Designing a minibinder against an ABC transporter ATPase

The chemical problem at this site is to cover exposed hydrophobic side chains while accommodating the charged and polar groups among them. The target is the ATPase component of a Corynebacterium ABC-type dipeptide/oligopeptide/nickel transport system, and the binder is a helical protein of 94 residues.

Target sequence, possibly one domain of the protein: MDDVTLSYGSSAAVHVPHLEILPGTLTAVVGASGSGKTTLAKAIGGFDSQQLGVCGTVKRTGTIGFVAQDSFGVLNPLRRVDKQIALTAGSLPAAHQLLSAVKLAPHLHSRYPLQLSGGQRQRAAIAFALGVQPHLLLADEITSALDPIATSEIVYTLRELVAESKKTNNPMSVLFITHDLAAARALCPAVITMHPSETGTGYVAQYEREWQ

Starting binder: SSKYMRFKIKYKAAKQSGKYKNHPLFIRLYKIDQQLEKLDNRLTLYNAKAAMAKYFQPEKLAKYQRIIRKIQKQLAILHKKFMKVFAKFDKVLQ

Here is the predicted structure of the unmutated complex.
């Protein structure tokens, strides 16, 4: 994105001076509630609506995967994990490969989500999203309900998934939307910070390739 | 809900054994379970659609939530039917 202005209904405008999400990168999005993080994610994801106005230059490619905050909001707790992952992966063997890729031990693949820890359930939810083979994975507050150990496991899993994807023809990027600055710093080399505009009428999405 | 899970485990064991495949009550449970599986698959896919729509397509969210509620009502009916039939079948297992 170059010199982009985003507007959404009655929401404050978001100005994006420059943003480029390269393949195989991890980028955090941080900022106050209502600062336009969701508006920015819509624009990055290529979702145009009658309510989303876009001015400037925007280039987008690839498929989007989404990991919701509440793993029980997506995964049915009363059905086997592996059978649910197979719905996006296309087969049970492919589901098992994805579950192994998110570091879920093989004996857990046929378990129910209720039989998993919160961190294990969230890794299963990541595997569900990976089944669509995304070029960009959008992760919205996926560690907010987890203890520090489980959070560290998610961070490590995502970093490894990105690193492994870079060895392929389809590198995956991650956009990590969070309030947890420690997790964001641990996961993402790059950051987008949402700042109030100097004019006081909106927000500016400031992209930085490394934390200050 | 925990009683449903216990019955589901017992049903799964009975299915794996093959001993009851011609029993009328087992045949009814099998048909209900097939319907449950189809609805559960649809529910998972629509929950994923709704989760994505919350962020990207808010105008579609109400539609997906309405479909989800309809599927949940259908599942509730089948859960009760499964429990009722299984209570009778459980006496056969004893």
């Amino acid at each position: 994105m170059d010199d982009v202005t985003l507007s959404y209904g009655s929401s404050a405008a978001v100005h994006v001076p420059h943003l480029e999400i390269l393949p195989g990168t991890l980028t955090a999005v941080v900022g106050a509630s209502g600062s336009g993080k969701t508006t920015l994610a819509k624009a990055i994801g290529g979702f145009d609506s009658q309510q989303l106005g876009v001015c400037g230059t925007v280039k987008r490619t690839g498929t989007i995967g989404f990991v919701a905050q509440d793993s029980f909001g997506v995964l049915n707790p009363l059905r086997r994990v592996d059978k649910q992952i197979a719905l996006t992966a296309g087969s049970l063997p492919a589901a098992h490969q994805l579950l192994s890729a998110v570091k879920l031990a093989p004996h857990l693949h046929s378990r129910y989500p209720l039989q998993l820890s919160g961190g294990q359930r969230q890794r299963a939810a990541i595997a569900f999203a990976l089944g669509v083979q995304p070029h960009l994975l959008l992760a919205d507050e996926i560690t907010s309900a987890l203890d520090p150990i489980a959070t560290s496991e998610i961070v490590y899993t995502l970093r490894e998934l990105v690193a492994e994807s870079k060895k392929t023809n389809n590198p995956m990027s991650v956009l990590f939307i969070t309030h947890d600055l420690a997790a964001a710093r641990a996961l993402c080399p790059a950051v987008i910070t949402m700042h109030p505009s100097e004019t006081g009428t909106g927000y500016v999405a400031q992209y930085e390739r490394e934390w200050q | 809900s925990s009683k449903y899970m216990r019955f589901k485990i017992k049903y799964k064991a009975a299915k794996q054994s093959g001993k009851y495949k011609n029993h009328p009550l087992f045949i009814r449970l099998y048909k209900i379970d097939q319907q449950l599986e189809k609805l559960d698959n649809r529910l998972t896919l629509y929950n994923a659609k709704a989760a994505m729509a919350k962020y990207f397509q808010p105008e579609k969210l109400a539609k997906y939530q309405r479909i989800i509620r309809k599927i949940q009502k259908q599942l509730a009916i089948l859960h009760k039917k499964f429990m009722k039939v299984f209570a009778k079948f459980d006496k056969v297992l004893q």

All structures and binding effects here are computed predictions, not measurements. Substitutions are always in the binder, and each variant is built on and compared with the current lead, the best design so far.

For Asn47 to Tyr with Ala48 to Leu, the model expects binding to fall. In the binder's second helix, Asn47 grazes target Gly73 and Val74, while Ala48 rests on target Phe128. The variant has no reliable bound structure. Crowding is plausible, but either substitution could be responsible.

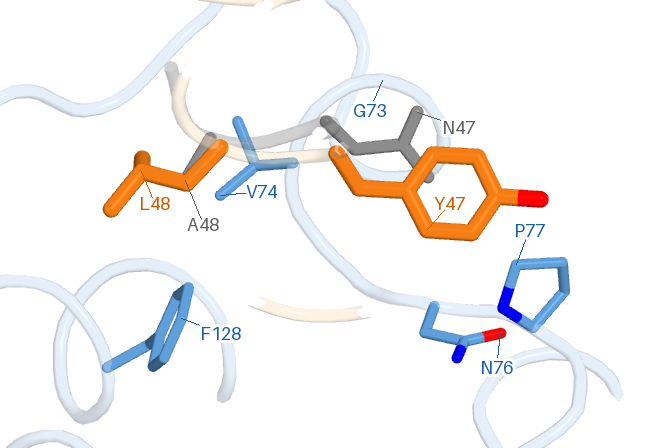
Asn47 to Tyr and Ala48 to Leu near target Gly73, Val74 and Phe128, with old side chains gray, new ones orange and target residues blue. These views use one predicted model apiece and draw its polar contacts as dashes; a bond that most other predictions lack is treated as absent in the text.

The Asn41 to Gln variant is predicted to bind worse and is dropped. Asn41, also in the second helix, hydrogen-bonds to target Arg79 and lies against Leu87. Glutamine's extra methylene may misplace the amide, though the modelled complex is too uncertain to tell.

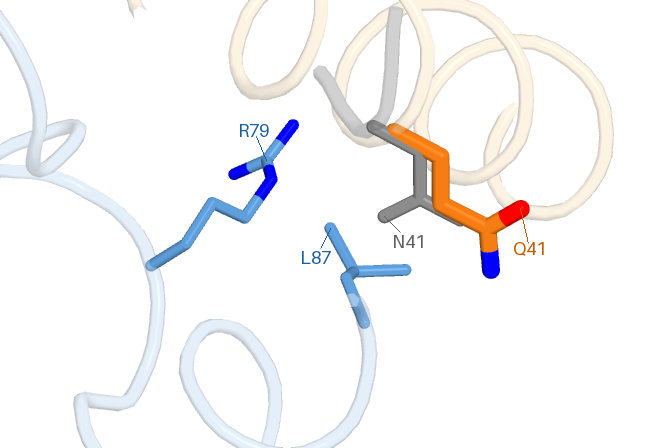
Asn41 to Gln beside target Arg79 and Leu87.

Changing Asn41 to Asp and Phe56 to Leu seems to do little to predicted binding, so the lead stands. Aspartate keeps asparagine's length and forms a salt bridge with target Arg79. At the helix's end, leucine retains phenylalanine's contacts with target Ala41, Lys42 and Phe47 but loses Leu138. A gain and a loss may be cancelling.

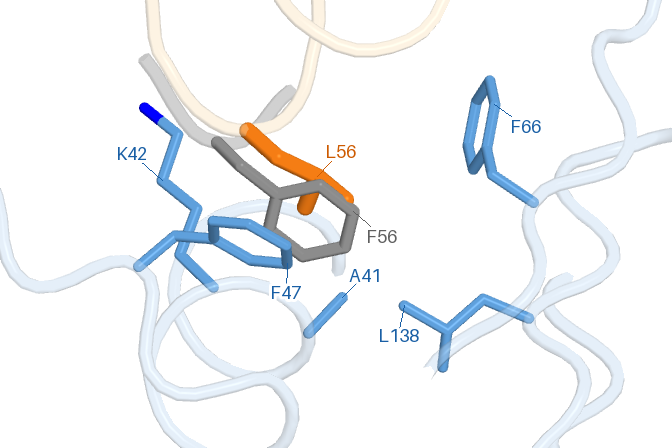
Phe56 to Leu among target Ala41, Lys42, Phe47 and Leu138.

Given Leu36 to Met and Tyr55 to Lys, the model expects improved binding, and both are carried forward. Neither residue at 36 touches the target steadily. Tyr55 lies against target Thr38 and Phe66 and hydrogen-bonds to Asp140. Lysine keeps that packing, forms a salt bridge with Asp140 and hydrogen-bonds to Thr38, making charge pairing the likelier explanation.

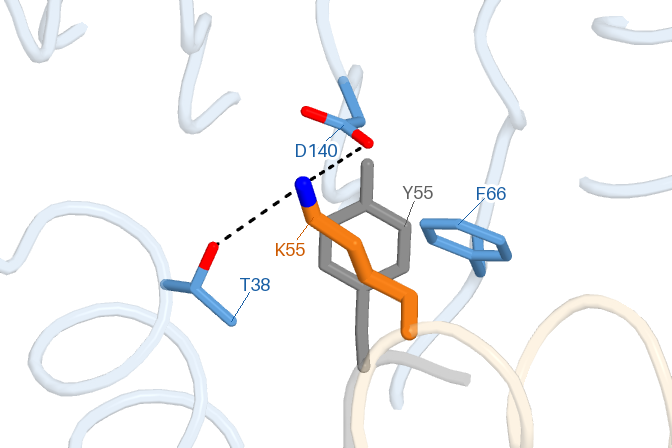
Tyr55 to Lys beside target Thr38, Phe66 and Asp140.

Carrying Met52 to Trp and Phe56 to Tyr, the binder is predicted to be weaker than the current lead. Tryptophan keeps methionine's contacts with target Phe47 and Phe66 and adds Leu138. Tyr56 gains a hydrogen bond to target Asp140 but leaves Phe47, and binder Lys55 slips off Phe66. The added bulk may disturb this cluster.

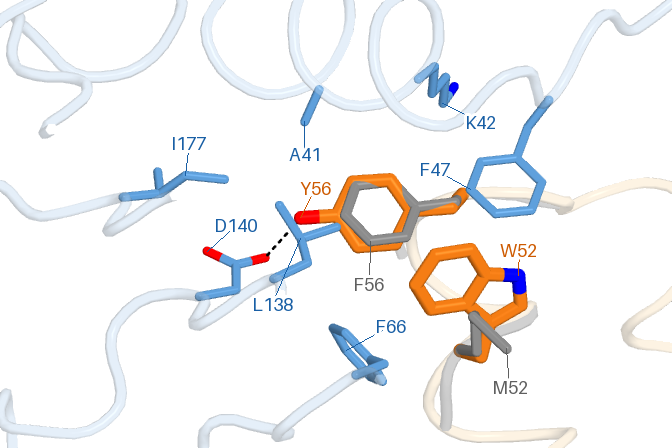
Met52 to Trp and Phe56 to Tyr near target Phe47, Phe66, Leu138 and Asp140.

Under Lys55 to Tyr and Glu59 to Gln, predicted affinity goes down. Tyrosine trades the salt bridge to target Asp140 for a hydrogen bond and loses Thr38. Position 59, in the third helix, only brushes the target either way. With Met36 still present, this strengthens the case for Lys55.

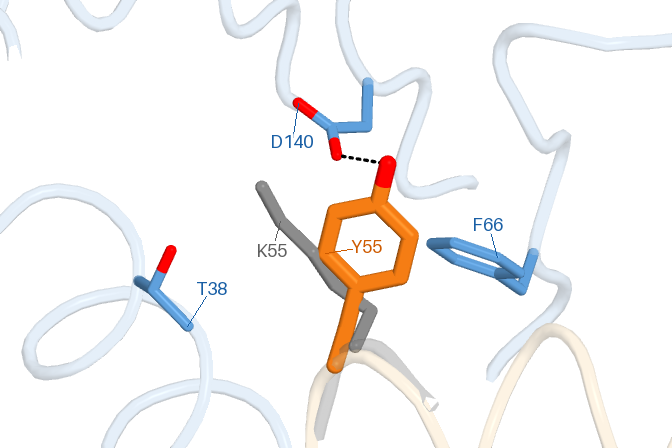
Lys55 to Tyr beside target Thr38, Phe66 and Asp140.

For Ala51 to Phe, the model expects binding to fall sharply. Alanine just reaches target Phe66 and Val74 from the second helix, and with phenylalanine the binder cannot be placed reliably. There is probably no room for a ring.

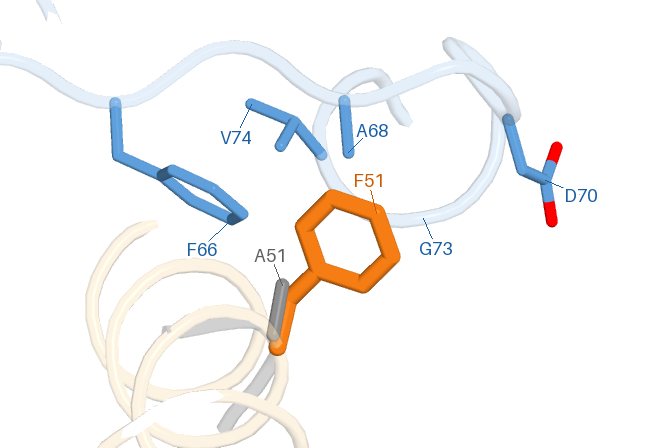
Ala51 to Phe near target Phe66, Ala68 and Val74.

The Phe7 to Gly variant brings no clear predicted gain or loss and is not kept. Neither residue makes steady target contact from this spot in the first helix, which fits the result.

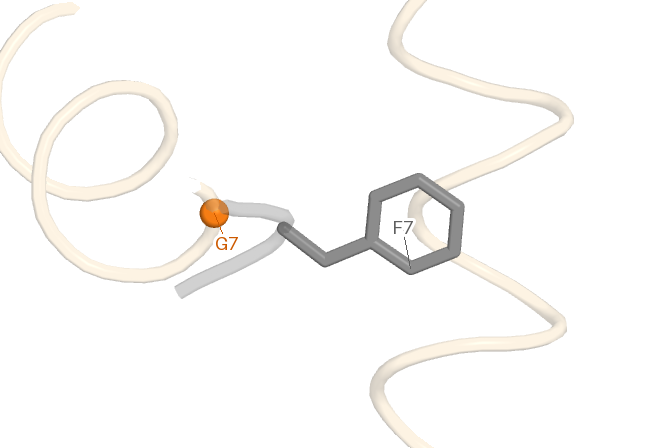
Phe7 to Gly, with no target residue close enough to draw.

Changing Lys38 to Pro and Thr44 to Ile seems to help predicted binding, and both join the lead. Thr44 hydrogen-bonds to target Gln84 and touches Leu87 and Phe128. Isoleucine gives up that bond but packs against all three and Asn76, suggesting that nonpolar coverage matters more here. Position 38 has no steady contact before or after, so any contribution from proline, usually awkward in a helix, is unexplained.

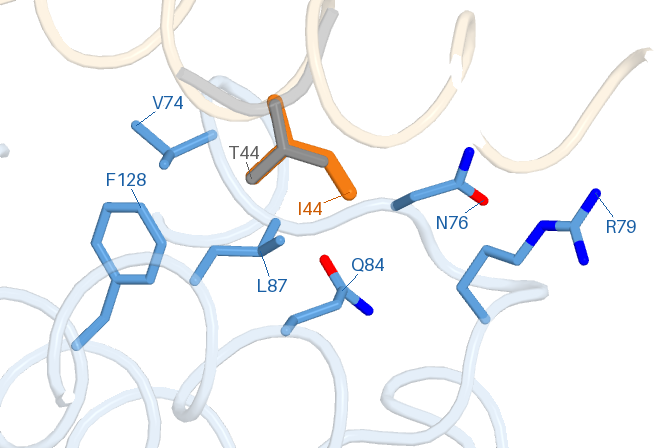
Thr44 to Ile among target Asn76, Gln84, Leu87 and Phe128.

Given Met5 to Tyr and Ala48 to Ile, the model expects greatly diminished binding. Tyr5 keeps methionine's contact with target Leu78 and adds Leu114, while position 48 shifts from target Phe128 to Phe66 and Val74. Both variants that enlarge Ala48 fare worse, suggesting a tight space, although neither isolates it.

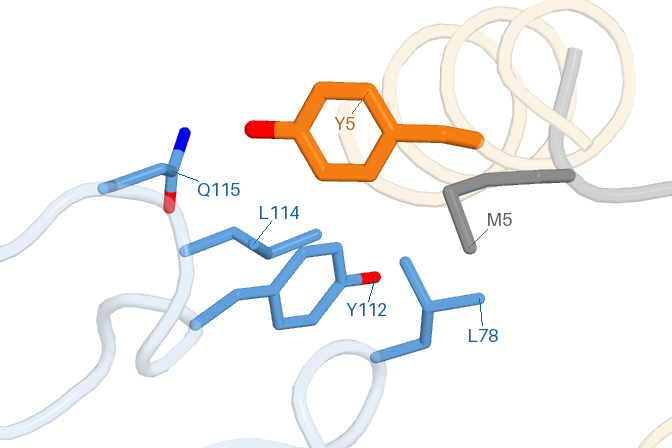
Met5 to Tyr near target Leu78, Tyr112 and Leu114.

Carrying Lys12 to Ile, the binder improves in predicted binding and becomes the current lead. Lys12, in the first helix, touches target Tyr112 but puts a positive charge near Arg79. Isoleucine removes that charge and contacts both Tyr112 and Leu78, so less repulsion and better packing probably combine. Hydrogen bonds also appear from binder Lys8 to the target's Leu78 backbone, binder Gln16 to target Gln115, and the binder's Asp33 backbone to target Arg79.

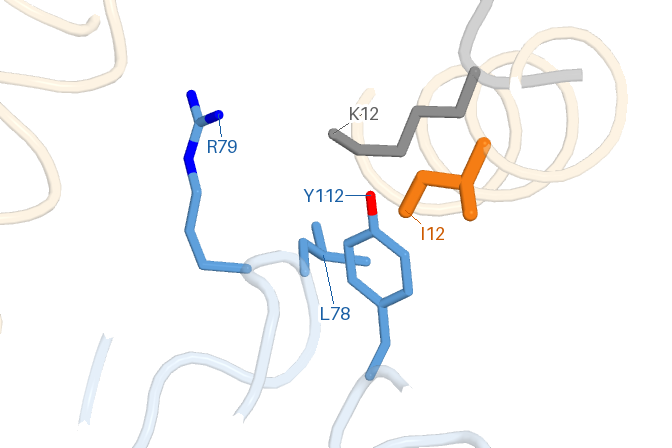
Lys12 to Ile beside target Leu78, Arg79 and Tyr112.

Under Met52 to His and Phe56 to Leu, modelled affinity goes down. The more polar histidine keeps target Phe66 but loses Phe47, and the smaller leucine loses target Thr38 and Phe66. Leu56 is tolerated in an earlier variant, which casts suspicion on His52, though the backgrounds differ.

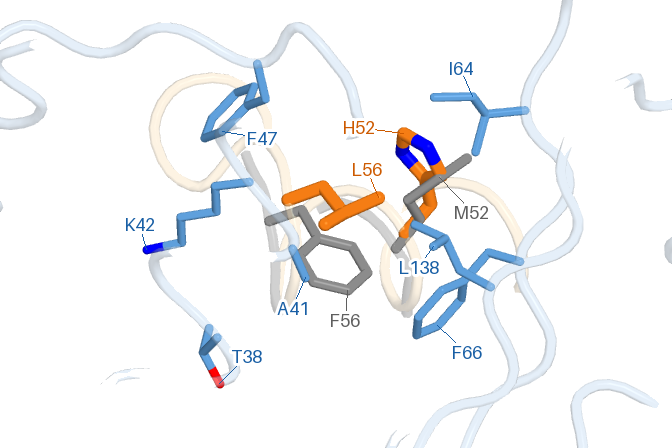
Met52 to His and Phe56 to Leu near target Thr38, Phe47 and Phe66.

For Asp40 to Gly with Phe56 to Val, the model expects binding to fall steeply. Glycine forfeits a salt bridge to target Arg79 and may loosen the second helix. Valine keeps only target Ala41 and Lys42 from phenylalanine's broad footprint. Two patches suffer together, so the blame cannot be divided.

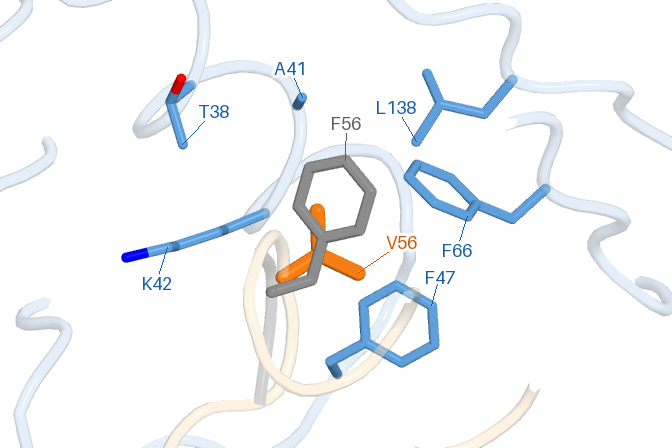
Phe56 to Val among target Ala41, Lys42, Phe47, Phe66 and Leu138.

The Ile12 to Pro variant is predicted to bind worse and is set aside. Proline keeps target Tyr112 but loses Leu78, and binder Lys8 loses its hydrogen bond to that leucine's backbone. Lacking an amide hydrogen, proline may also distort the first helix.

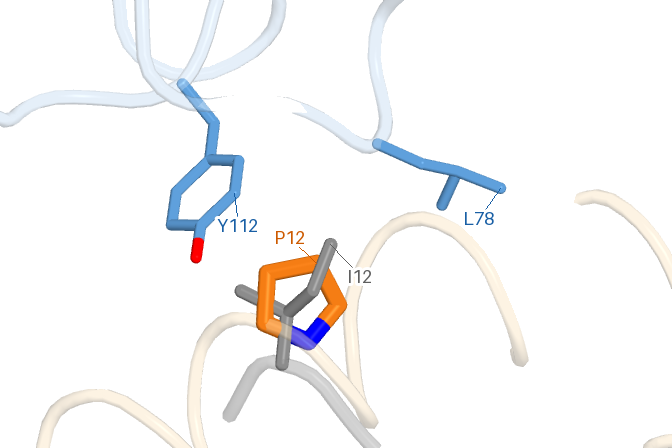
Ile12 to Pro beside target Leu78 and Tyr112.

Changing Ile12 to Trp and Met52 to Val seems to hurt predicted binding. Tryptophan lies against target Arg111, Tyr112 and Gln115 and hydrogen-bonds to the Ser110 backbone, but leaves Leu78. Valine still touches target Phe47 and Phe66. Either substitution could matter, though lysine, proline and tryptophan at 12 all miss Leu78.

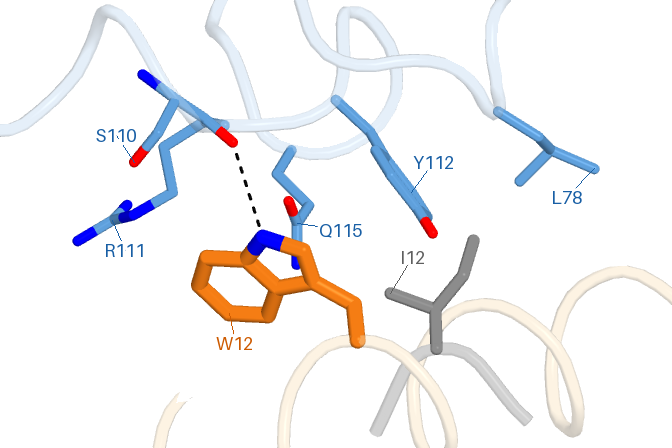
Ile12 to Trp near target Leu78, Ser110, Arg111, Tyr112 and Gln115.

Under Asp40 to Tyr, computed affinity goes down. Tyrosine still rests against target Arg79 but cannot replace aspartate's salt bridge, and binder Asp33 and Glu37 lose contacts with that arginine too. This single substitution suggests that the negative charge matters.

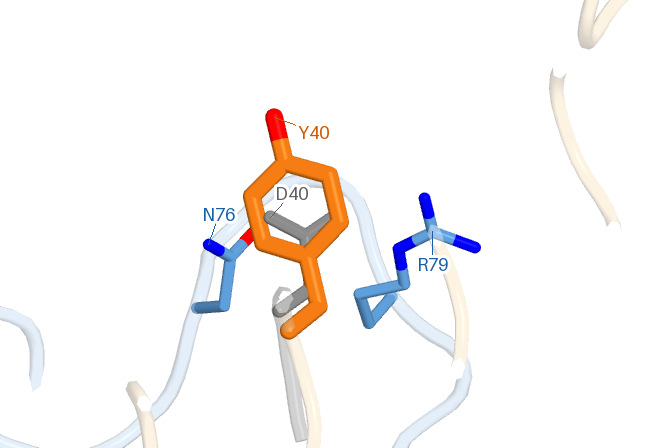
Asp40 to Tyr beside target Asn76 and Arg79.

The best design overall carries Lys12 to Ile, Leu36 to Met, Lys38 to Pro, Thr44 to Ile and Tyr55 to Lys. It is predicted to bind far better than the start, with a confidently modelled interface.

Final binder: SSKYMRFKIKYIAAKQSGKYKNHPLFIRLYKIDQQMEPLDNRLILYNAKAAMAKKFQPEKLAKYQRIIRKIQKQLAILHKKFMKVFAKFDKVLQ

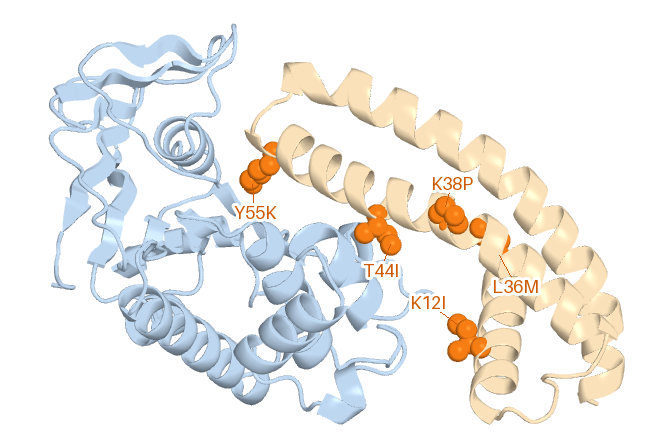
The final complex, with the target pale blue, the binder pale orange and side chains that differ from the start as orange spheres.

Against this target, the predictions favor a second helix that presents fitted hydrophobic side chains: Ile44 against target Leu87 and Phe128, and Met52 and Phe56 against target Phe47 and Phe66. They favor complementary charges toward either end, with binder Asp40 meeting target Arg79 and binder Lys55 meeting target Asp140. Binder position 41 suits a short polar residue, 48 and 51 appear best left small, and 12 suits a medium-sized aliphatic residue spanning target Leu78 and Tyr112.

They argue against lysine or proline at binder position 12, losing the acid at 40, lengthening 41 and adding bulk at 51 or, less certainly, 48. Changes in size or polarity at 52 and 56 also look unpromising, although that evidence comes entirely from paired substitutions.